The target is a bacterial DUF1997 domain-containing protein.

Target sequence: MPPTESVEFEMDKVDWKKDLASHFENVRVIELCQAETVAQFDQFCEFIAEPAFEALTDELGQYRIRSEHVKHKGRSIRFSVCFPGLKDEQFHYRISLPKNAVELRLKLQIKARRTPKAEYQTTDEDFMPGLFPFKVLRMDKDEVVADVVRHFTTYCYAALTTPD

Starting antibody Fv, numbered sequentially along each chain: VH: EVKLEESGGGLVQPGGSMKLSCATSGFDFDDVFMDWVRQSPEKGLEWVAEILNKSKGFATYYAESVKGRFTISRDDSKRRVYLQMNTLRAEDTGIYYCTGQKTSTGAFDYWGQGTLVTVSA VL: DVVMTQTPLSLPVSLGNQASISCRSSQSLLGSNGQISLHWYLQKPGQSPKLLIYKLSNRASGVPDRFSGSGSGTDFTLKISRVEAEDLGVYFCSQDAYDGYTFGSGTKLEIK

Folding the sequences together gives this model.
């Protein structure tokens, strides 16, 4: 092969092949991390969030307040509260895993309304701000219970004290 | 008496594979997170991998330098921990310790004697 | 990444004297739960590391009360009130307040 090309061109050819190989290895690692993250979210739901929501359901039942939770495997889990005899107010506490997540940086969505005709008041925030993904599966279920209670009581106070 | 005994180390060429094993006894294996920590003159002590217990779903974590190449696992019926190391590099050379972490301390409570892994052409 | 800086690298000491070993982190180790995720280990010659102090100031089981840990924020100290021959070795600090674990480079305690 008669090379009229510079040494720089030859080095560029070698560099771009290494860059491409590195790219495909990075993609493989990312996909592995994504699959592991989904599995870890399901473990968080099973061992932490569900026990927390079950404990809340039992306790709220003593005050004649109905609640339930709904899980979408690999995506989200939601705790919902309905007041007895009054179906004007609803409160939803949803923990979700962002699409394509490579680590457990969970999101929290709160939806609440005072009456069936009212628009839902929705807030989106980080679940447990300041908690690093490495620590999520080390949580105690009572930490989730406390966070639900904090958001629920904050909403209830605001709903009771906000003038119509 | 607490015992952690590593095995499987030795000499391996770059790009090769090796599996480390750790036999444990003398503590409640079900209540312990298991880790591998390595030590070299160049980098000192360096955490490698962790596997949580059954109540935490056996979740695994890896140092960035080994992610995608190493796999930690545990067999609770045998009270053993493993580290499968693939695509080994010279910088993976060191003494590999099997360690156990009590959930009450959050620190490396138990250490084995270590097994030497040498990655050299 | 969190960098753990230990000083001094080598600490010669006479038996019976006090020793102080410093560890500094590049970021705060105070967790959202109020705990400080800073731990100390001793590696005696020819041995694997052993836990001395966990979560800033708690002595591990069997560790003598001449060992104490203290500090705040990013600056931490391990004190040995009366050094004995069995205390010789390399001391490491470590953190797990963020993603993963990092260790200091070590402080070698040796007889003057």

All structures and binding outcomes here are computed, so they are presumably reasonable estimates but not measurements.

## Step 1

Q: Light-chain Y101, in CDR-L3, rests against target F134 and hydrogen-bonds to target R138. How does Y101F alter recognition of the target?

A: Predicted recognition improves, and this variant becomes the parent sequence. F101 keeps the F134 contact without the hydrogen bond. The ring seems to be what matters, and the hydroxyl may not repay the cost of shedding water.

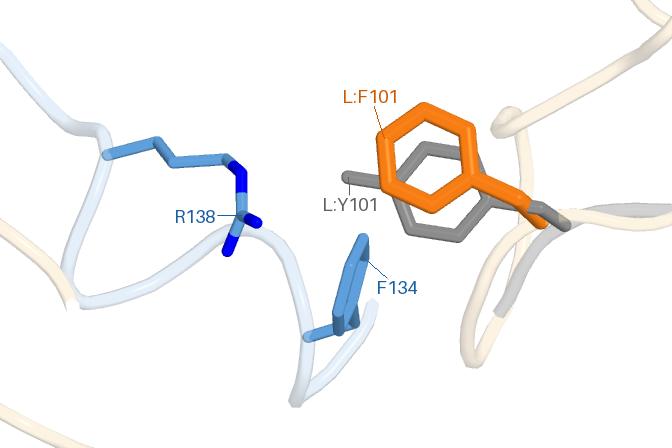
Light-chain Y101F near target F134 and R138, with the old side chain gray, the new one orange and target residues blue. Only one of the repeated predictions is pictured each time, with dashes for its possible hydrogen bonds; only those that persist from model to model count as bonds in the text.

## Step 2

Q: In light-chain CDR-L3, D96 forms a salt bridge and backbone hydrogen bond with target K135, Y98 contacts target F132, and G100 grazes target F134. True or false: D96P/Y98W/G100D would cost binding.

A: True; predicted binding falls sharply, and the parent sequence stays. No reliable complex emerges. Losing the salt bridge or distorting the loop could be responsible, but the replacements cannot be separated.

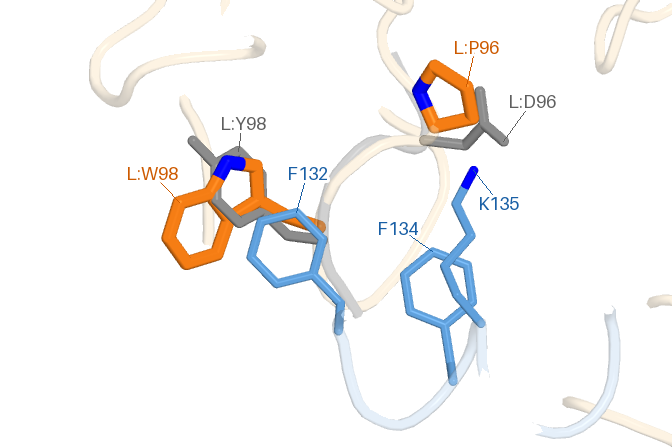
Light-chain D96P/Y98W near target F132, F134 and K135.

## Step 3

Q: Heavy-chain L52 (CDR-H2) brushes target L137 and R138, light-chain S37 (CDR-L1) brushes target K135, and light-chain Y98 contacts target F132. Say whether heavy-chain L52I with light-chain S37T/Y98F raises binding.

A: It doesn't; predicted binding drops, so the parent sequence stands. I52 settles against L137, heavy-chain F33 gains contact with R138, and T37 and F98 behave like their predecessors. These contacts do not explain the loss.

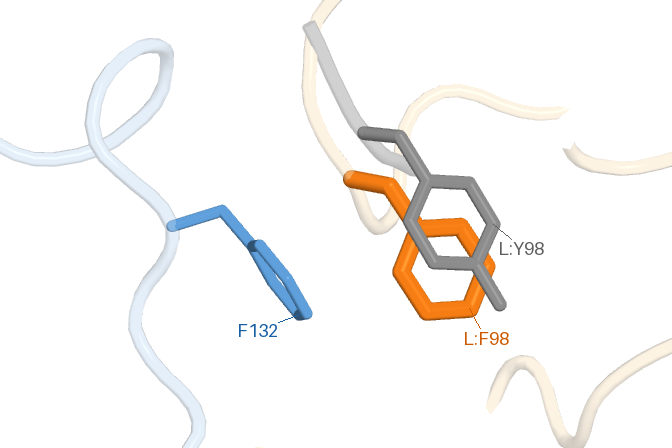
Light-chain Y98F beside target F132.

## Step 4

Q: Light-chain Y98 lies against target F132. Would swapping the parent sequence for Y98F alone improve our hit?

A: No, it is predicted to be a lateral change and is not kept. F98 still meets F132, so the hydroxyl appears dispensable. Step 3's loss probably involves its other replacements.

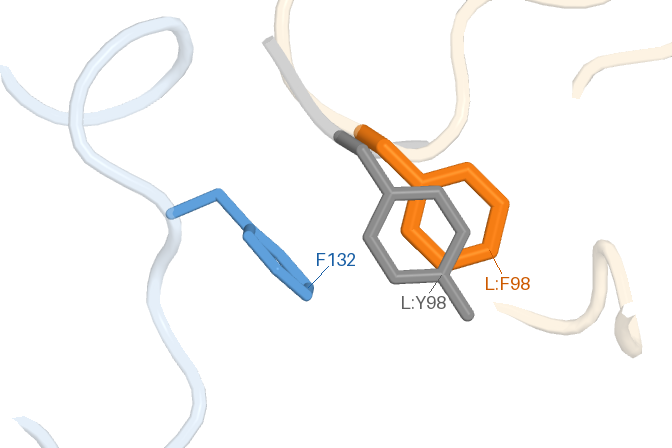
Light-chain Y98F beside target F132.

## Step 5

Q: Heavy-chain L52 only skims target L137 and R138. How does L52Y alter recognition?

A: Modelled recognition worsens, and leucine stays. Y52 presses against both residues and hydrogen-bonds to R138. Heavy-chain Y61 reaches L137, while R138 gains a hydrogen bond from heavy-chain Q101 and a salt bridge from light-chain D96. The added contacts leave the decline unexplained.

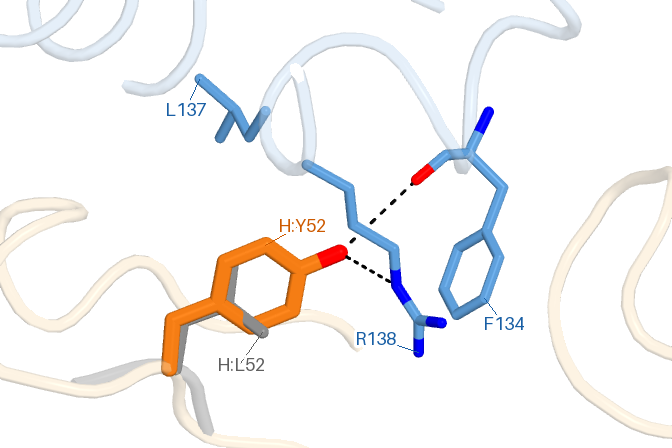
Heavy-chain L52Y near target F134, L137 and R138.

## Step 6

Q: Light-chain S32, in CDR-L1, grazes target loop residues P129 and G130. True or false: S32Y would cost binding.

A: False; it gains predicted binding and becomes the parent sequence. Y32 lies across target M128, G130, L131 and E143, hydrogen-bonding to E143, and heavy-chain L52 closes on target L137. Tyrosine likely covers nonpolar surface beyond serine's reach while offering the carboxylate a partner.

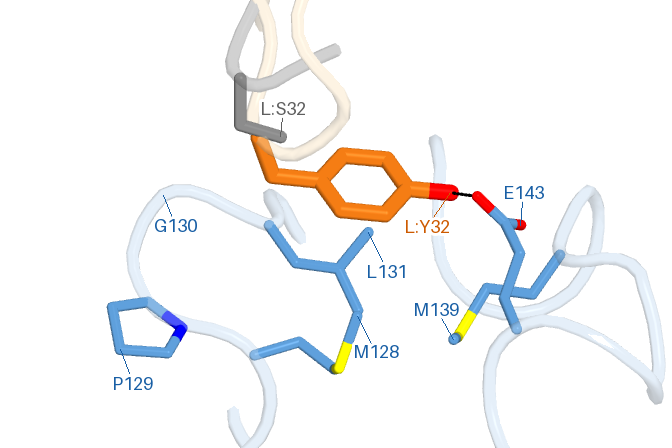
Light-chain S32Y near target M128, G130, L131 and E143.

## Step 7

Q: Light-chain Y98 sets its ring against target F132. Say whether Y98L raises binding.

A: It doesn't; computed binding is flat, and tyrosine stays. L98 retains the contact, suggesting that this spot accepts a hydrophobic side chain with or without a ring.

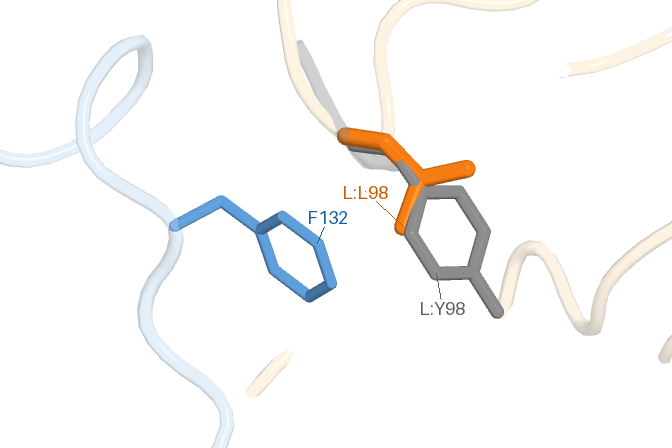
Light-chain Y98L beside target F132.

## Step 8

Q: Light-chain D99, in CDR-L3, contacts target F134 and hydrogen-bonds to its backbone. Would the D99F variant improve our hit?

A: No, it is a predicted setback and is dropped. F99 touches F134 but cannot make that hydrogen bond, and heavy-chain framework residue W47 loses its F134 contact. The added ring may crowd this site.

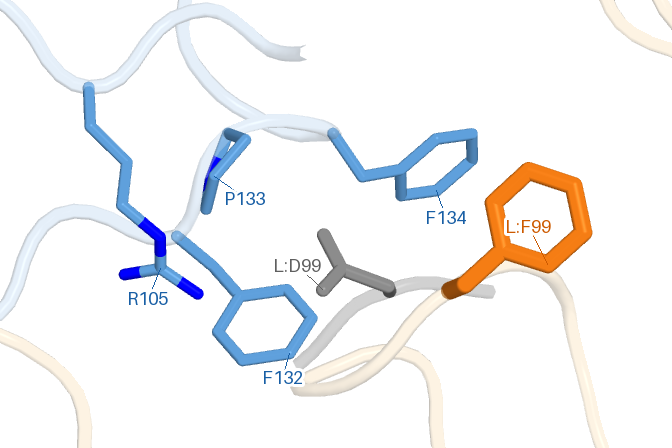
Light-chain D99F near target F132, P133 and F134.

## Step 9

Q: Heavy-chain K56 (CDR-H2) hydrogen-bonds to the backbone of target L137 and M139. Light-chain Y32 covers the target's M128 loop and E143, and light-chain S37 brushes target K135. How does heavy-chain K56S with light-chain Y32P/S37K alter recognition?

A: Predicted recognition worsens greatly, and the parent sequence is retained. The binder cannot be placed reliably. Two anchoring side chains disappear and a positive charge arrives near K135; any of these could contribute.

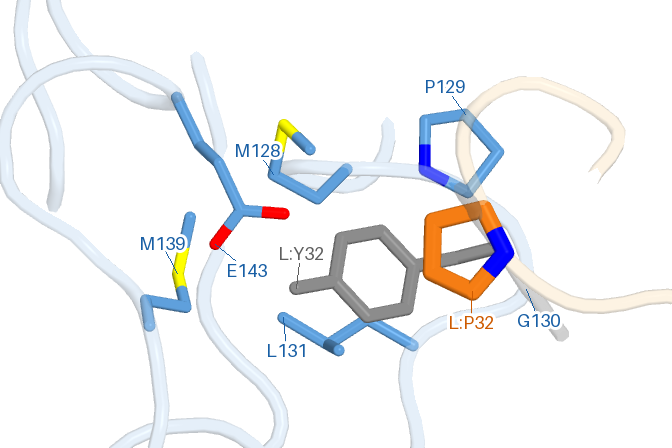
Light-chain Y32P near target M128, G130, L131 and E143.

## Step 10

Q: Light-chain F101 rests against target F134. True or false: F101L would cost binding.

A: True, some predicted binding is lost, so phenylalanine stays. L101 still reaches F134, but a smaller, branched side chain probably matches that ring less well.

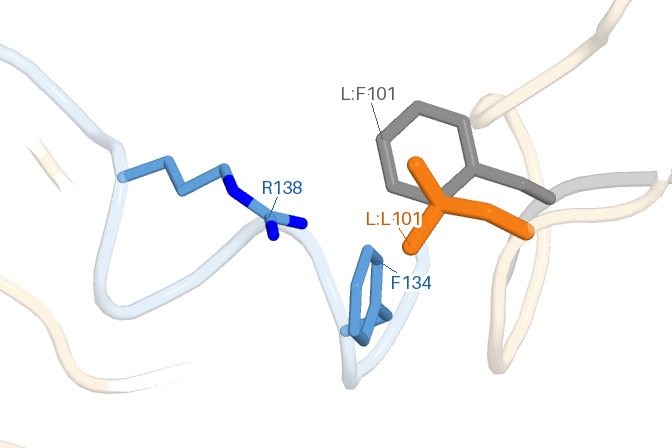
Light-chain F101L near target F134 and R138.

## Step 11

Q: Heavy-chain S55 (CDR-H2) grazes target F47. In light-chain CDR-L3, A97 grazes target F132, and D99 contacts target F134 and hydrogen-bonds to its backbone. Say whether heavy-chain S55D with light-chain A97L/D99N raises binding.

A: It does in the prediction, and all three enter the parent sequence. L97 nestles against target F132 and K135, and heavy-chain K56 gains contact with target L137. D55 remains peripheral, while N99 lacks the hydrogen bond and only brushes F134. Leucine filling spare space is plausible, but no replacement can be credited alone.

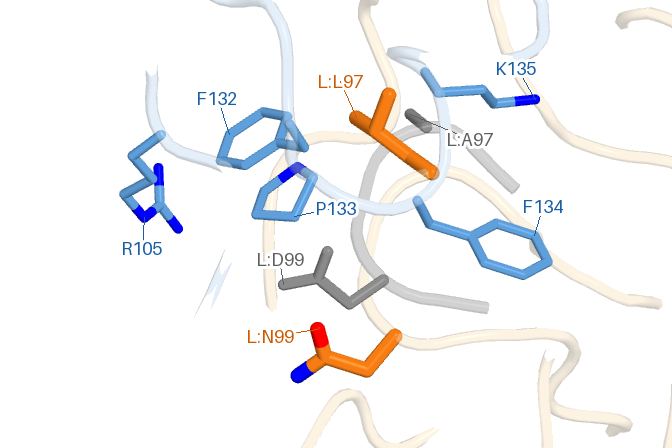
Light-chain A97L/D99N near target F132, F134 and K135.

## Step 12

Q: Light-chain S37 sits just within reach of target K135. Would the S37D variant improve our hit?

A: No, the modelled change is lateral, and serine stays. D37 forms a salt bridge with K135. That lysine already pairs with light-chain D96, so another partner may add little.

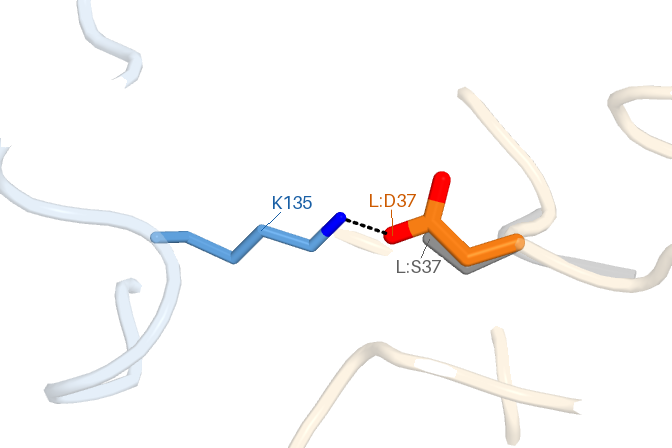
Light-chain S37D beside target K135.

## Step 13

Q: Light-chain L30, in CDR-L1, makes no lasting contact with the target. How does L30V alter recognition?

A: Predicted recognition is essentially unchanged, as is the parent sequence. V30 also stays clear of the target, which probably explains the indifference.

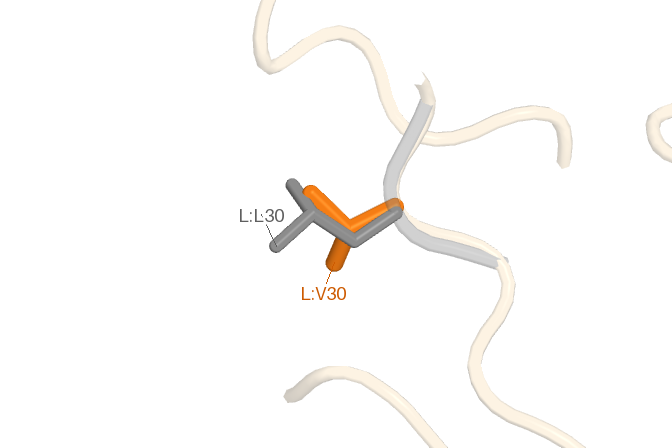
Light-chain L30V, with no target residue close enough to draw.

## Step 14

Q: Heavy-chain G57 (CDR-H2) hydrogen-bonds through its backbone to target Q43. Light-chain S37 brushes target K135, and light-chain F101 contacts target F134. True or false: heavy-chain G57A with light-chain S37A/F101Y would cost binding.

A: True; the predicted loss is large, and the variant is discarded. A57 meets target Q43 and F47 without the hydrogen bond, A37 loses touch, and Y101 again hydrogen-bonds to target R138. Heavy-chain K56 trades its hold on target L137 for contact with R138, and light-chain L97 leaves K135. Reversing step 1 probably hurts, and CDR-H2 may also shift.

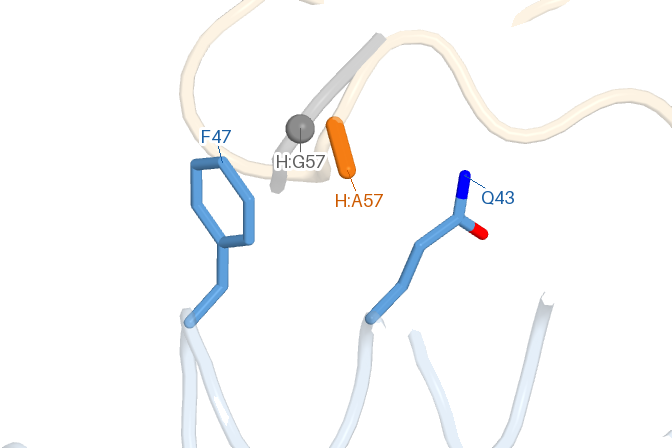
Heavy-chain G57A near target Q43 and F47.

## Step 15

Q: Heavy-chain F58 (CDR-H2) skims target Q43, while light-chain N99 brushes target F134 and light-chain F101 rests against it. Say whether heavy-chain F58H with light-chain N99Y/F101L raises binding.

A: It doesn't; computed binding falls steeply, and the parent sequence holds. H58 loses contact. Y99 and L101 both meet F134, but heavy-chain W47 lets go of it and heavy-chain K56 releases target L137. The drawbacks of steps 8 and 10 may be compounding.

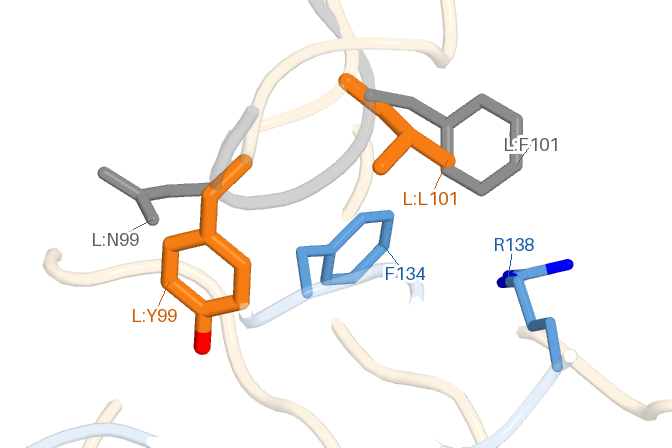
Light-chain N99Y/F101L near target F134 and R138.

## Step 16

Q: Heavy-chain F33 (CDR-H1) grazes target R138 and heavy-chain F58 grazes target Q43. Light-chain D96 holds target K135 by a salt bridge and backbone hydrogen bond. Would heavy-chain F33Y/F58Y with light-chain D96G improve our hit?

A: No, it is a predicted setback and is not adopted. Y33 remains marginal, Y58 loses contact, and heavy-chain W47 parts from target F134. G96 keeps only the backbone bond, making the missing salt bridge a likely but untested cause.

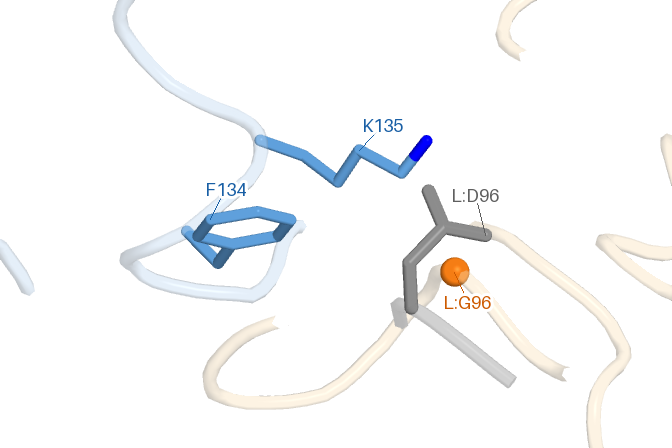
Light-chain D96G near target F134 and K135.

## What the target wants

The best design comes from step 11, carrying heavy-chain S55D and light-chain S32Y/A97L/D99N/Y101F. Its interface is modelled with confidence, and it is predicted to bind far better than the start.

Final sequence: VH: EVKLEESGGGLVQPGGSMKLSCATSGFDFDDVFMDWVRQSPEKGLEWVAEILNKDKGFATYYAESVKGRFTISRDDSKRRVYLQMNTLRAEDTGIYYCTGQKTSTGAFDYWGQGTLVTVSA VL: DVVMTQTPLSLPVSLGNQASISCRSSQSLLGYNGQISLHWYLQKPGQSPKLLIYKLSNRASGVPDRFSGSGSGTDFTLKISRVEAEDLGVYFCSQDLYNGFTFGSGTKLEIK

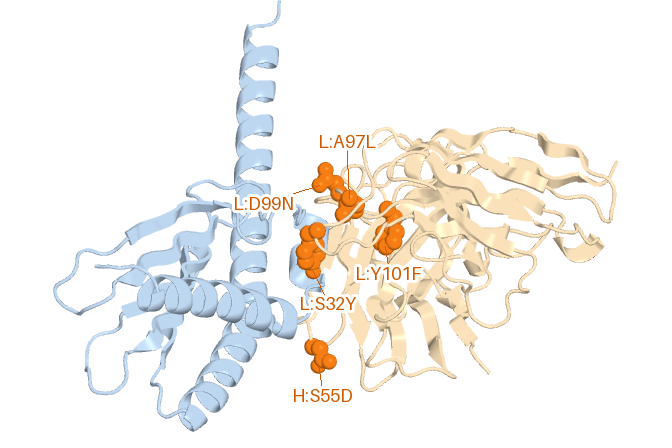
The final complex, with the target pale blue, the binder pale orange and side chains that differ from the start as orange spheres.

The predictions favor aromatic rings around target F134, from heavy-chain W47 and Y61 and light-chain F101, where phenylalanine beats tyrosine and leucine. They favor light-chain Y32 across the target's M128 loop and E143. Target F132 takes hydrophobic partners: leucine at light-chain 97, and tyrosine, phenylalanine or leucine at 98.

The favored design also pairs light-chain D96 with target K135, heavy-chain E50 with target R138, and heavy-chain K67 with target E36. Heavy-chain K56 hydrogen-bonds to the target backbone at L137 and M139, and heavy-chain G57 to target Q43. None of these is tested alone.

The predictions disfavor aromatics at light-chain 99, tyrosine at heavy-chain 52, and combinations that put proline at light-chain 32 or 96. Extra hydrogen bonds to target R138, or another salt bridge to target K135, bring no predicted gain.